Substitutions in a minibinder against an Actinomycetes baseplate assembly protein

The target is a baseplate assembly protein from Actinomycetes, or possibly one domain of it.

Target sequence: MAADAPKDSPRTYRPEELLSPPKLLSRFTERATDLLAALPEEGRPTQAALTAALRQAVLEAFRSREEYLARMVEVDLLAGAPHQSAGSLRKGIRAALLDQGVRCVDAPEGEHELFVVVEGEGEAFEVLRPAYVDQATGKLVLSGQLRRLPGPGGGADSDAADEATDGEGM

Starting binder: MTLYEVLRKINEELLEEFVKNAPPDPEVPELYKEVEERLKELEEKFKKFDENPNDPDALKAILIAIIDELITFVIIILTIKRRRKR

In silico complex, binder last:
Amino acid sequence: MAADAPKDSPRTYRPEELLSPPKLLSRFTERATDLLAALPEEGRPTQAALTAALRQAVLEAFRSREEYLARMVEVDLLAGAPHQSAGSLRKGIRAALLDQGVRCVDAPEGEHELFVVVEGEGEAFEVLRPAYVDQATGKLVLSGQLRRLPGPGGGADSDAADEATDGEGM
Amino acid sequence: MTLYEVLRKINEELLEEFVKNAPPDPEVPELYKEVEERLKELEEKFKKFDENPNDPDALKAILIAIIDELITFVIIILTIKRRRKR
Repeated sequence: MAADAPKDSPRTYRPEELLSPPKLLSRFTERATDLLAALPEEGRPTQAALTAALRQAVLEAFRSREEYLARMVEVDLLAGAPHQSAGSLRKGIRAALLDQGVRCVDAPEGEHELFVVVEGEGEAFEVLRPAYVDQATGKLVLSGQLRRLPGPGGGADSDAADEATDGEGM
Repeated sequence: MTLYEVLRKINEELLEEFVKNAPPDPEVPELYKEVEERLKELEEKFKKFDENPNDPDALKAILIAIIDELITFVIIILTIKRRRKR
């Protein structure tokens, strides 16, 4: 059990005034003990199982957030680097995504199932955005988007804009 | 009262304590509303675990999800605080 260290610092934004792992664990455990007693004995987890699960949940939640924050700090450093171009920033971000197991797919050749056609008619394609794939699972993180274009001599209906919801919807 | 409802009630008590100490910023009520919506979605996801309240994997999964919502709330509150000091 984590001990509550007594701290009476006045203050504007002390860490103890915000939820902290030891304080969260302590407060949750105290409330859980009281409130779980209202459940039937057979529907109640053992105290050991509850304590172990809660301790692990707190540790995992805080570690996961620290890892996320570290990645965001890396992105911020990349964006603030001197002489940064949009191309070199994007290249750095893609390298970081790959380190996390996310592959960026710029073209649909051989991987059309990763892309969705959102507007246009014709046989040719223009890539509006890449696809992003989790390499560990093979699942899409974000589908790519294509616009159909009339091919060279393809002869599809020109200028037929379908229900694409583009409209600068950013 | 089910196991999920008990754990959610603990979460609600803790969230109310943080709201009381949060800065007076209009984003805070919006954030609280988003947390409530996600907890509502979690209730539907975990409804089947009421049938297996003693399953240690289910208990851990529920607790991770609930604790993650608390941590997210605190982190965003800290971010709002930092922005207001600019």

All structures and effects on binding described here are computed predictions, not measurements.

The first mutant, Phe18→Trp, leaves predicted binding about the same. This side chain in the binder's first helix trades the target's Leu18 for Pro15, and the backbone of binder Leu14 gains a hydrogen bond to target Tyr13. The larger ring seems to exchange one nonpolar contact for a comparable one, and the starting design remains the current lead.

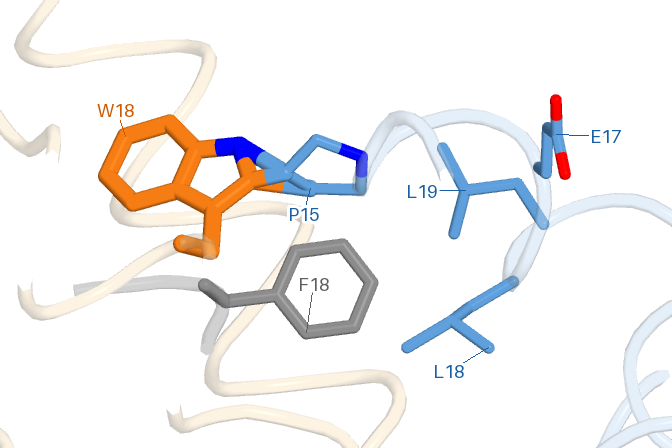
Phe18→Trp near target Pro15, Leu18 and Leu19, with the old side chain gray, the new one orange and target residues blue. Dashes in these pictures mark polar contacts in a single prediction; the text follows the consensus of the predictions, so the two can differ.

Thr2→Asn + Ile67→Leu is predicted to boost binding. Binder position 2 only grazes target Leu39 with either side chain. In the third helix, Leu67 keeps target Phe28, Ala57 and Val58 but reaches Leu24 in place of Leu54, while binder Phe18 loses target Leu18. Leucine branches farther from the backbone and may fit this hydrophobic patch better, though its effect is not isolated. Both substitutions enter the current lead.

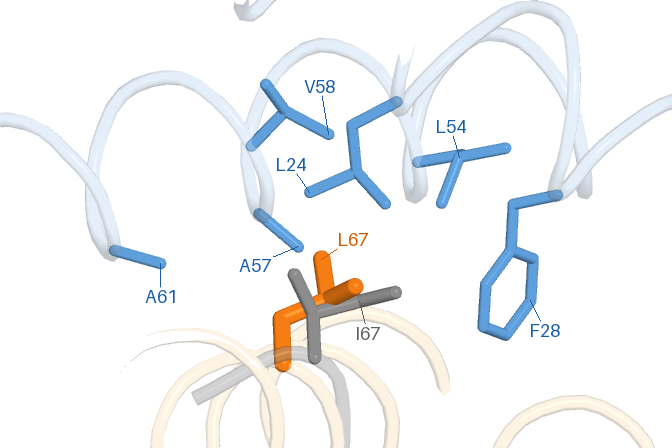
Ile67→Leu among target Leu24, Phe28, Leu54, Ala57 and Val58.

With Leu67→Ala + Leu70→Arg, the modelled interaction gets much weaker, and the binder can no longer be placed reliably. In the current lead, Leu67 fills that patch and Leu70 lies against target Leu18 and Leu24. Alanine would leave a cavity and arginine would bring a charge among leucines, so either could be responsible.

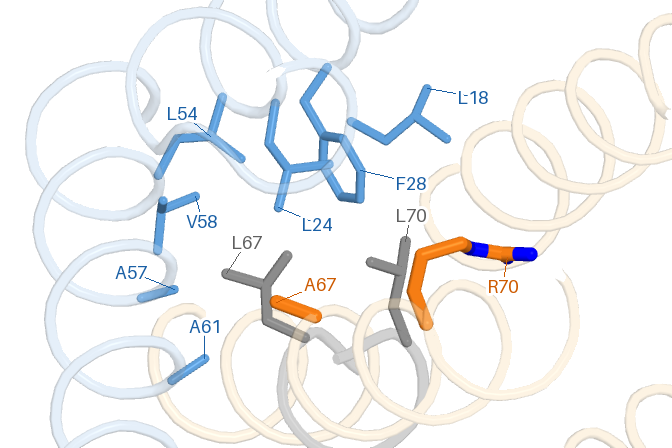
Leu67→Ala + Leu70→Arg near target Leu18, Leu24, Phe28 and Val58.

Ile10→Val + Phe18→Ile is expected to reduce affinity sharply. Binder Val10 keeps target Phe28, Arg31 and Ala32 but lets go of Leu35, and Ile18 leaves target Pro15 to brush Leu19 and Leu24. The whole binder shifts, picking up some contacts while its Pro53 and Asn54 lose their hold on the target loop at Gly43 and Thr46. The pair is dropped.

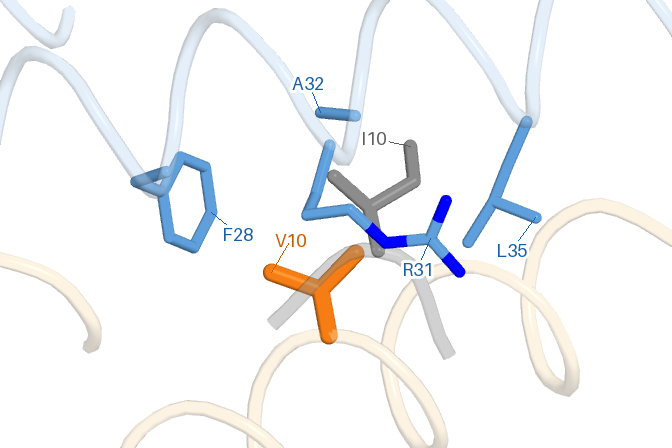
Ile10→Val beside target Phe28, Arg31, Ala32 and Leu35.

Val6→Thr + Leu14→Pro is predicted to diminish binding greatly, leaving no dependable model of the complex. Binder Val6 normally nestles against target Leu35, Leu36 and Leu39, where a hydroxyl would be poorly accommodated. Leu14 touches target Arg27 and hydrogen-bonds through its backbone to Tyr13, and proline here probably distorts the first helix.

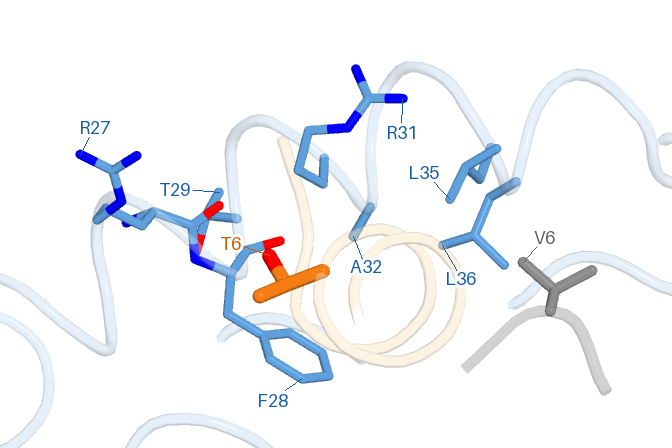
Val6→Thr near target Ala32, Leu35 and Leu36, with the mutant laid onto the earlier design's pose.

Ile10→Val on its own makes the modelled interaction stronger and joins the current lead. Valine retains target Phe28, Arg31, Ala32 and Leu35, and binder Ile66 now meets Phe28 as well. Removing a methyl group may let the helices settle better around that ring. This also points to Phe18→Ile, alone or in combination, as the trouble in the earlier pair.

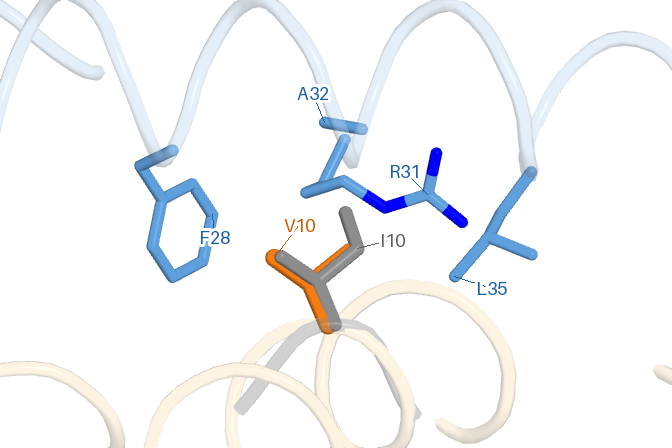
Ile10→Val against target Phe28, Arg31, Ala32 and Leu35.

For Val74→Tyr, the expected affinity falls steeply. The binder's tyrosine keeps target Leu18 and Leu19, adds Pro15 and hydrogen-bonds to its backbone. Its neighbors pay for this: binder Leu70 loses target Leu18 and Leu24, and binder Ile75 loses Leu19. The bulky ring apparently props this part of the helix away from the target, so valine stays.

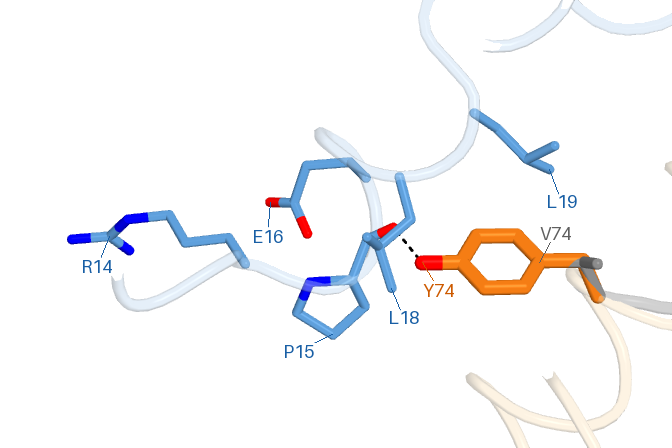
Val74→Tyr near target Pro15, Leu18 and Leu19.

Leu59→Ile + Ile71→Leu also gives a much weaker modelled interaction. Binder position 59 keeps target Pro45 and Ala53 but loses Ala49, and position 71 keeps Ala61 and Phe62 but loses Leu24. The binder's Pro53 and Asn54 also give up contacts along target Arg44 to Thr46. These swaps preserve size and hydrophobicity, so branching seems to matter at one or both sites.

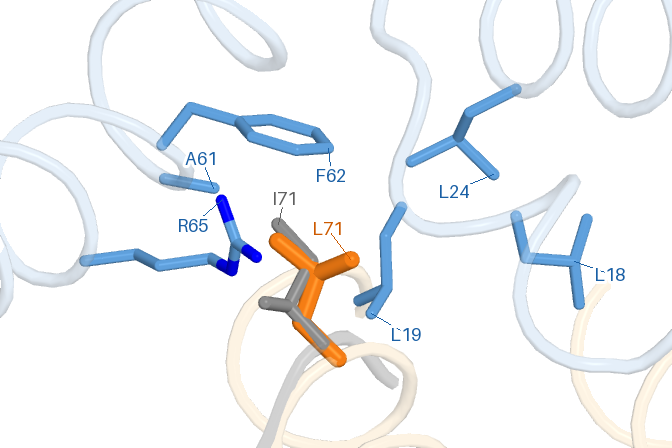
Ile71→Leu near target Leu24, Ala61 and Phe62.

The mutant Ile64→Thr + Val74→Tyr is predicted to diminish binding substantially. Binder Ile64 rests on target Ala57 and Glu60, whereas threonine only skims Ala57. Tyr74 contacts target Pro15 and Leu19, and binder Leu70 and Ile75 lose the same partners as before. Since the tyrosine is damaging by itself, this says little about threonine.

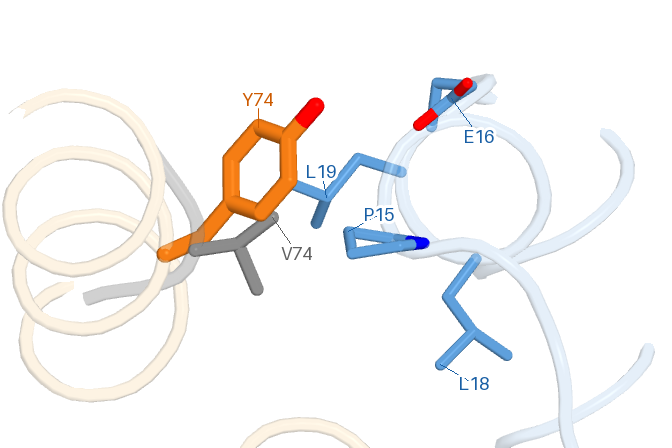
Val74→Tyr beside target Pro15, Leu18 and Leu19.

Leu63→Tyr + Leu78→Arg is expected to reduce affinity severely, and no reliable binding mode emerges. Binder Leu63 ordinarily sits among target Phe28, Ala53 and Leu54, where tyrosine would add bulk and a hydroxyl with no obvious partner. Arginine at 78 replaces a nonpolar contact to target Pro15 with a charged group. Their contributions cannot be separated.

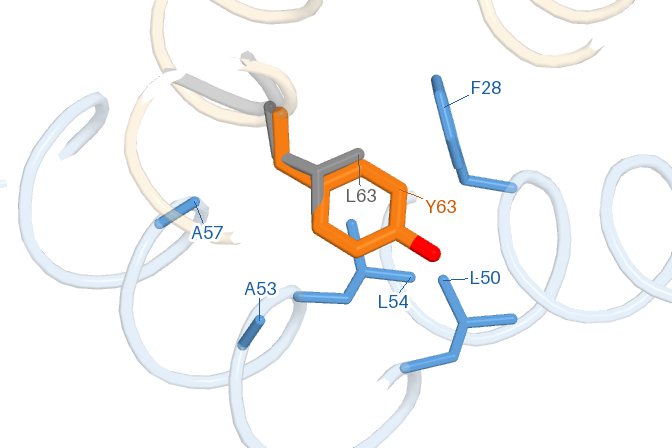
Leu63→Tyr near target Phe28, Ala53 and Leu54, superposed on the earlier design's pose.

With Leu3→Gln + Leu67→Tyr, predicted binding drops heavily and the binder's placement becomes uncertain. Its Leu3 covers target Leu39 and Pro45, a nonpolar surface less suited to glutamine. Tyrosine at 67 may be too large for the space between target Leu24, Phe28, Ala57 and Val58. The current lead keeps both leucines.

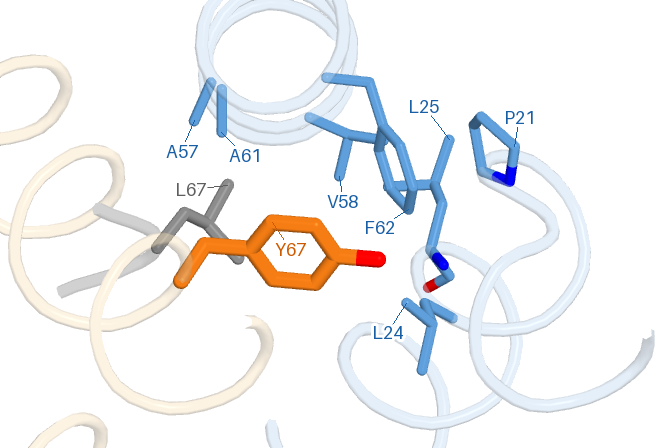
Leu67→Tyr near target Leu24, Ala57, Val58 and Phe62.

Glu17→Gln + Asn52→Glu is expected to enhance affinity. Binder Gln17 still lies against target Tyr13 and now hydrogen-bonds to its backbone, plausibly because an amide can donate a hydrogen bond where a carboxylate cannot. Binder Phe18 adds target Arg14, and Val74 adds Pro15. Loop position 52 makes no lasting target contact either way, so glutamine is the likelier cause, though untested alone. Both are carried into the current lead.

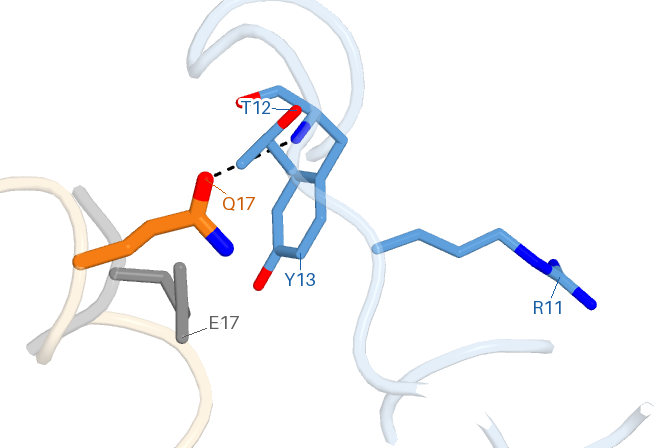
Glu17→Gln beside target Arg11, Thr12 and Tyr13.

Val10→Pro makes the modelled interaction far weaker, with no trustworthy docking. Valine here contacts target Phe28, Arg31, Ala32 and Leu35 from the middle of the binder's first helix. Proline is similar in size but lacks the backbone NH a helix needs, so the likely problem is a deformed helix.

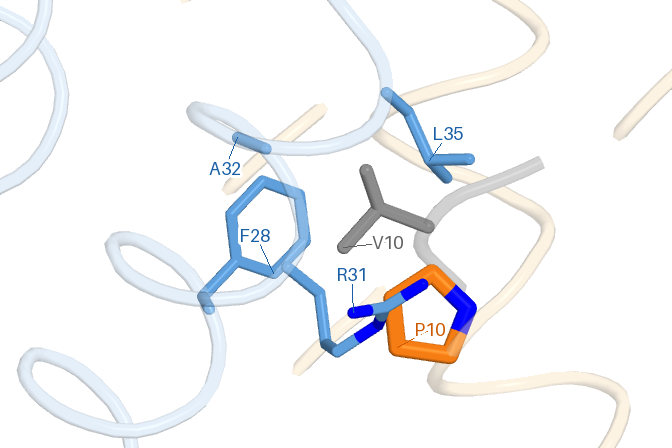
Val10→Pro near target Phe28, Arg31, Ala32 and Leu35, shown on the earlier design's pose.

Val6→Leu + Leu14→Gln is predicted to diminish binding drastically, and again the complex is not modelled with confidence. Leucine at binder position 6 may crowd target Leu35, Leu36 and Leu39. Glutamine at 14 could in principle keep the backbone bond to target Tyr13, but would put a polar group where leucine now meets target Phe28. Either might explain the loss.

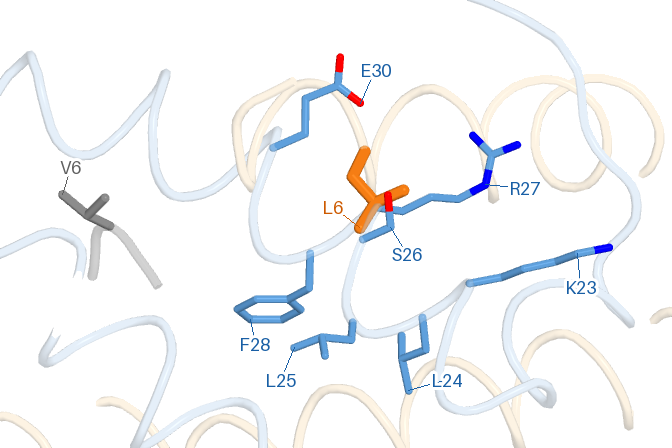
Val6→Leu with target Leu24, Arg27 and Phe28 drawn, the mutant overlaid on the earlier design's pose.

A large reduction in affinity is expected for Lys9→Tyr + Asn54→Ser, which finds no convincing position on the target. Binder Lys9 leans on target Leu35, and a rigid ring may fit there less easily. Binder Asn54 touches target Ala49 and hydrogen-bonds to both the backbone and side chain of Thr46, an arrangement serine may be too short to reproduce.

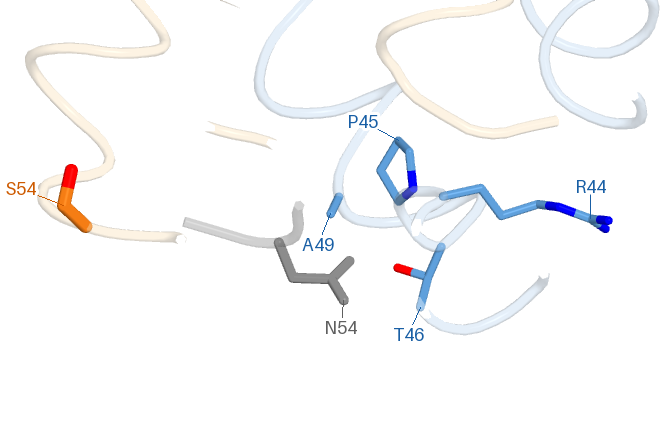
Asn54→Ser near target Pro45, Thr46 and Ala49, placed on the earlier design's pose.

Under Lys9→Asp + Phe18→Leu, the modelled interaction weakens greatly. The binder's short, charged Asp9 loses target Leu35. Its Phe18 had spanned target Tyr13, Arg14, Pro15 and Leu18, and leucine keeps only the last of these. The binder shifts, and despite new contacts elsewhere, its Val10 and Glu13 leave Leu35 and its Leu14 loses the bond to Tyr13. As with isoleucine, removing the ring at 18 accompanies a changed pose, though neither was tried singly.

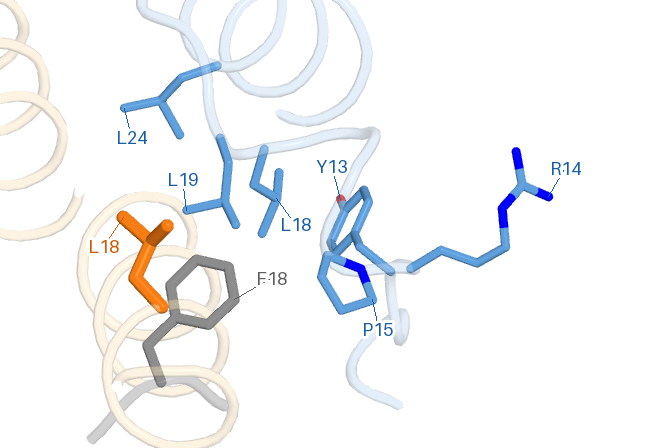
Phe18→Leu near target Tyr13, Arg14, Pro15 and Leu18.

Leu63→Phe + Asp68→Ile is predicted to diminish binding, though less severely. Binder Phe63 keeps target Phe28, Ala53 and Leu54 and adds Leu50 and Ala57, while binder Leu7 gains target Leu36. Position 68 only grazes target Ala61 before and after. The contacts do not explain the decline, and the current lead is unchanged.

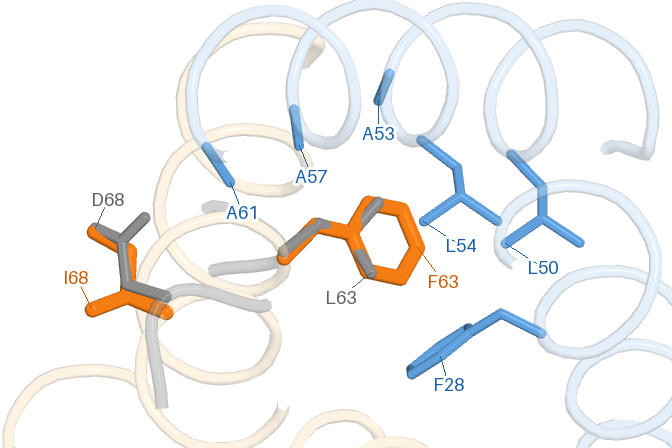
Leu63→Phe + Asp68→Ile near target Phe28, Leu50, Ala53, Leu54, Ala57 and Ala61.

The best design overall carries Thr2→Asn + Ile10→Val + Glu17→Gln + Asn52→Glu + Ile67→Leu. Its interface is modelled confidently, and it is predicted to bind far more strongly than the starting design.

Final binder: MNLYEVLRKVNEELLEQFVKNAPPDPEVPELYKEVEERLKELEEKFKKFDEEPNDPDALKAILIAILDELITFVIIILTIKRRRKR

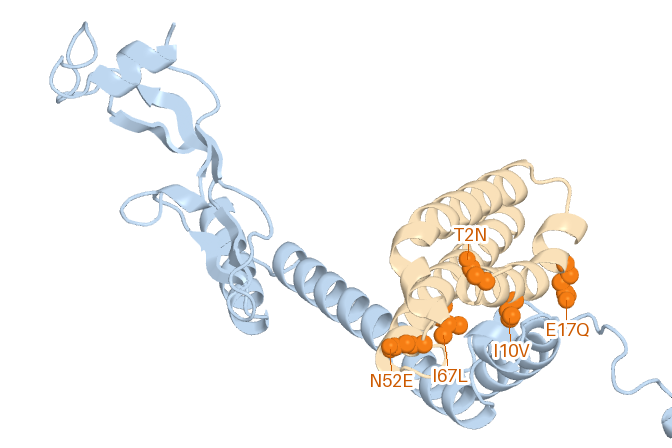
The whole final complex, with the target pale blue, the binder pale orange and the side chains that differ from the start as orange spheres.

For this target, the predictions favor closely fitted aliphatic side chains on the binder's first and third helices. Binder Val10, Leu14, Leu63, Ile66 and Leu67 surround target Phe28, with valine preferred to isoleucine at 10. Binder Leu3, Val6 and Leu59 cover the surface around target Leu35, Leu39 and Pro45, while binder Leu70, Ile71, Val74, Ile75 and Leu78 line the stretch from target Pro15 to Leu24. At binder position 18 an aromatic ring appears to suit best.

Polar contacts border this core. The favored design has amides at binder positions 17 and 54, bonding to target Tyr13 and Thr46, and salt bridges, never varied here, from binder Glu13 to target Arg31 and from binder Lys60 to target Glu60.

The clearest things to avoid are proline at binder position 10 and tyrosine at 74. Paired substitutions also argue, less directly, against polar or charged groups on the hydrophobic face, aromatic rings at 63 or 67, and shortening Lys9 or Asn54. A side chain that touches more of the target is not necessarily favored, particularly when its neighbors lose their contacts.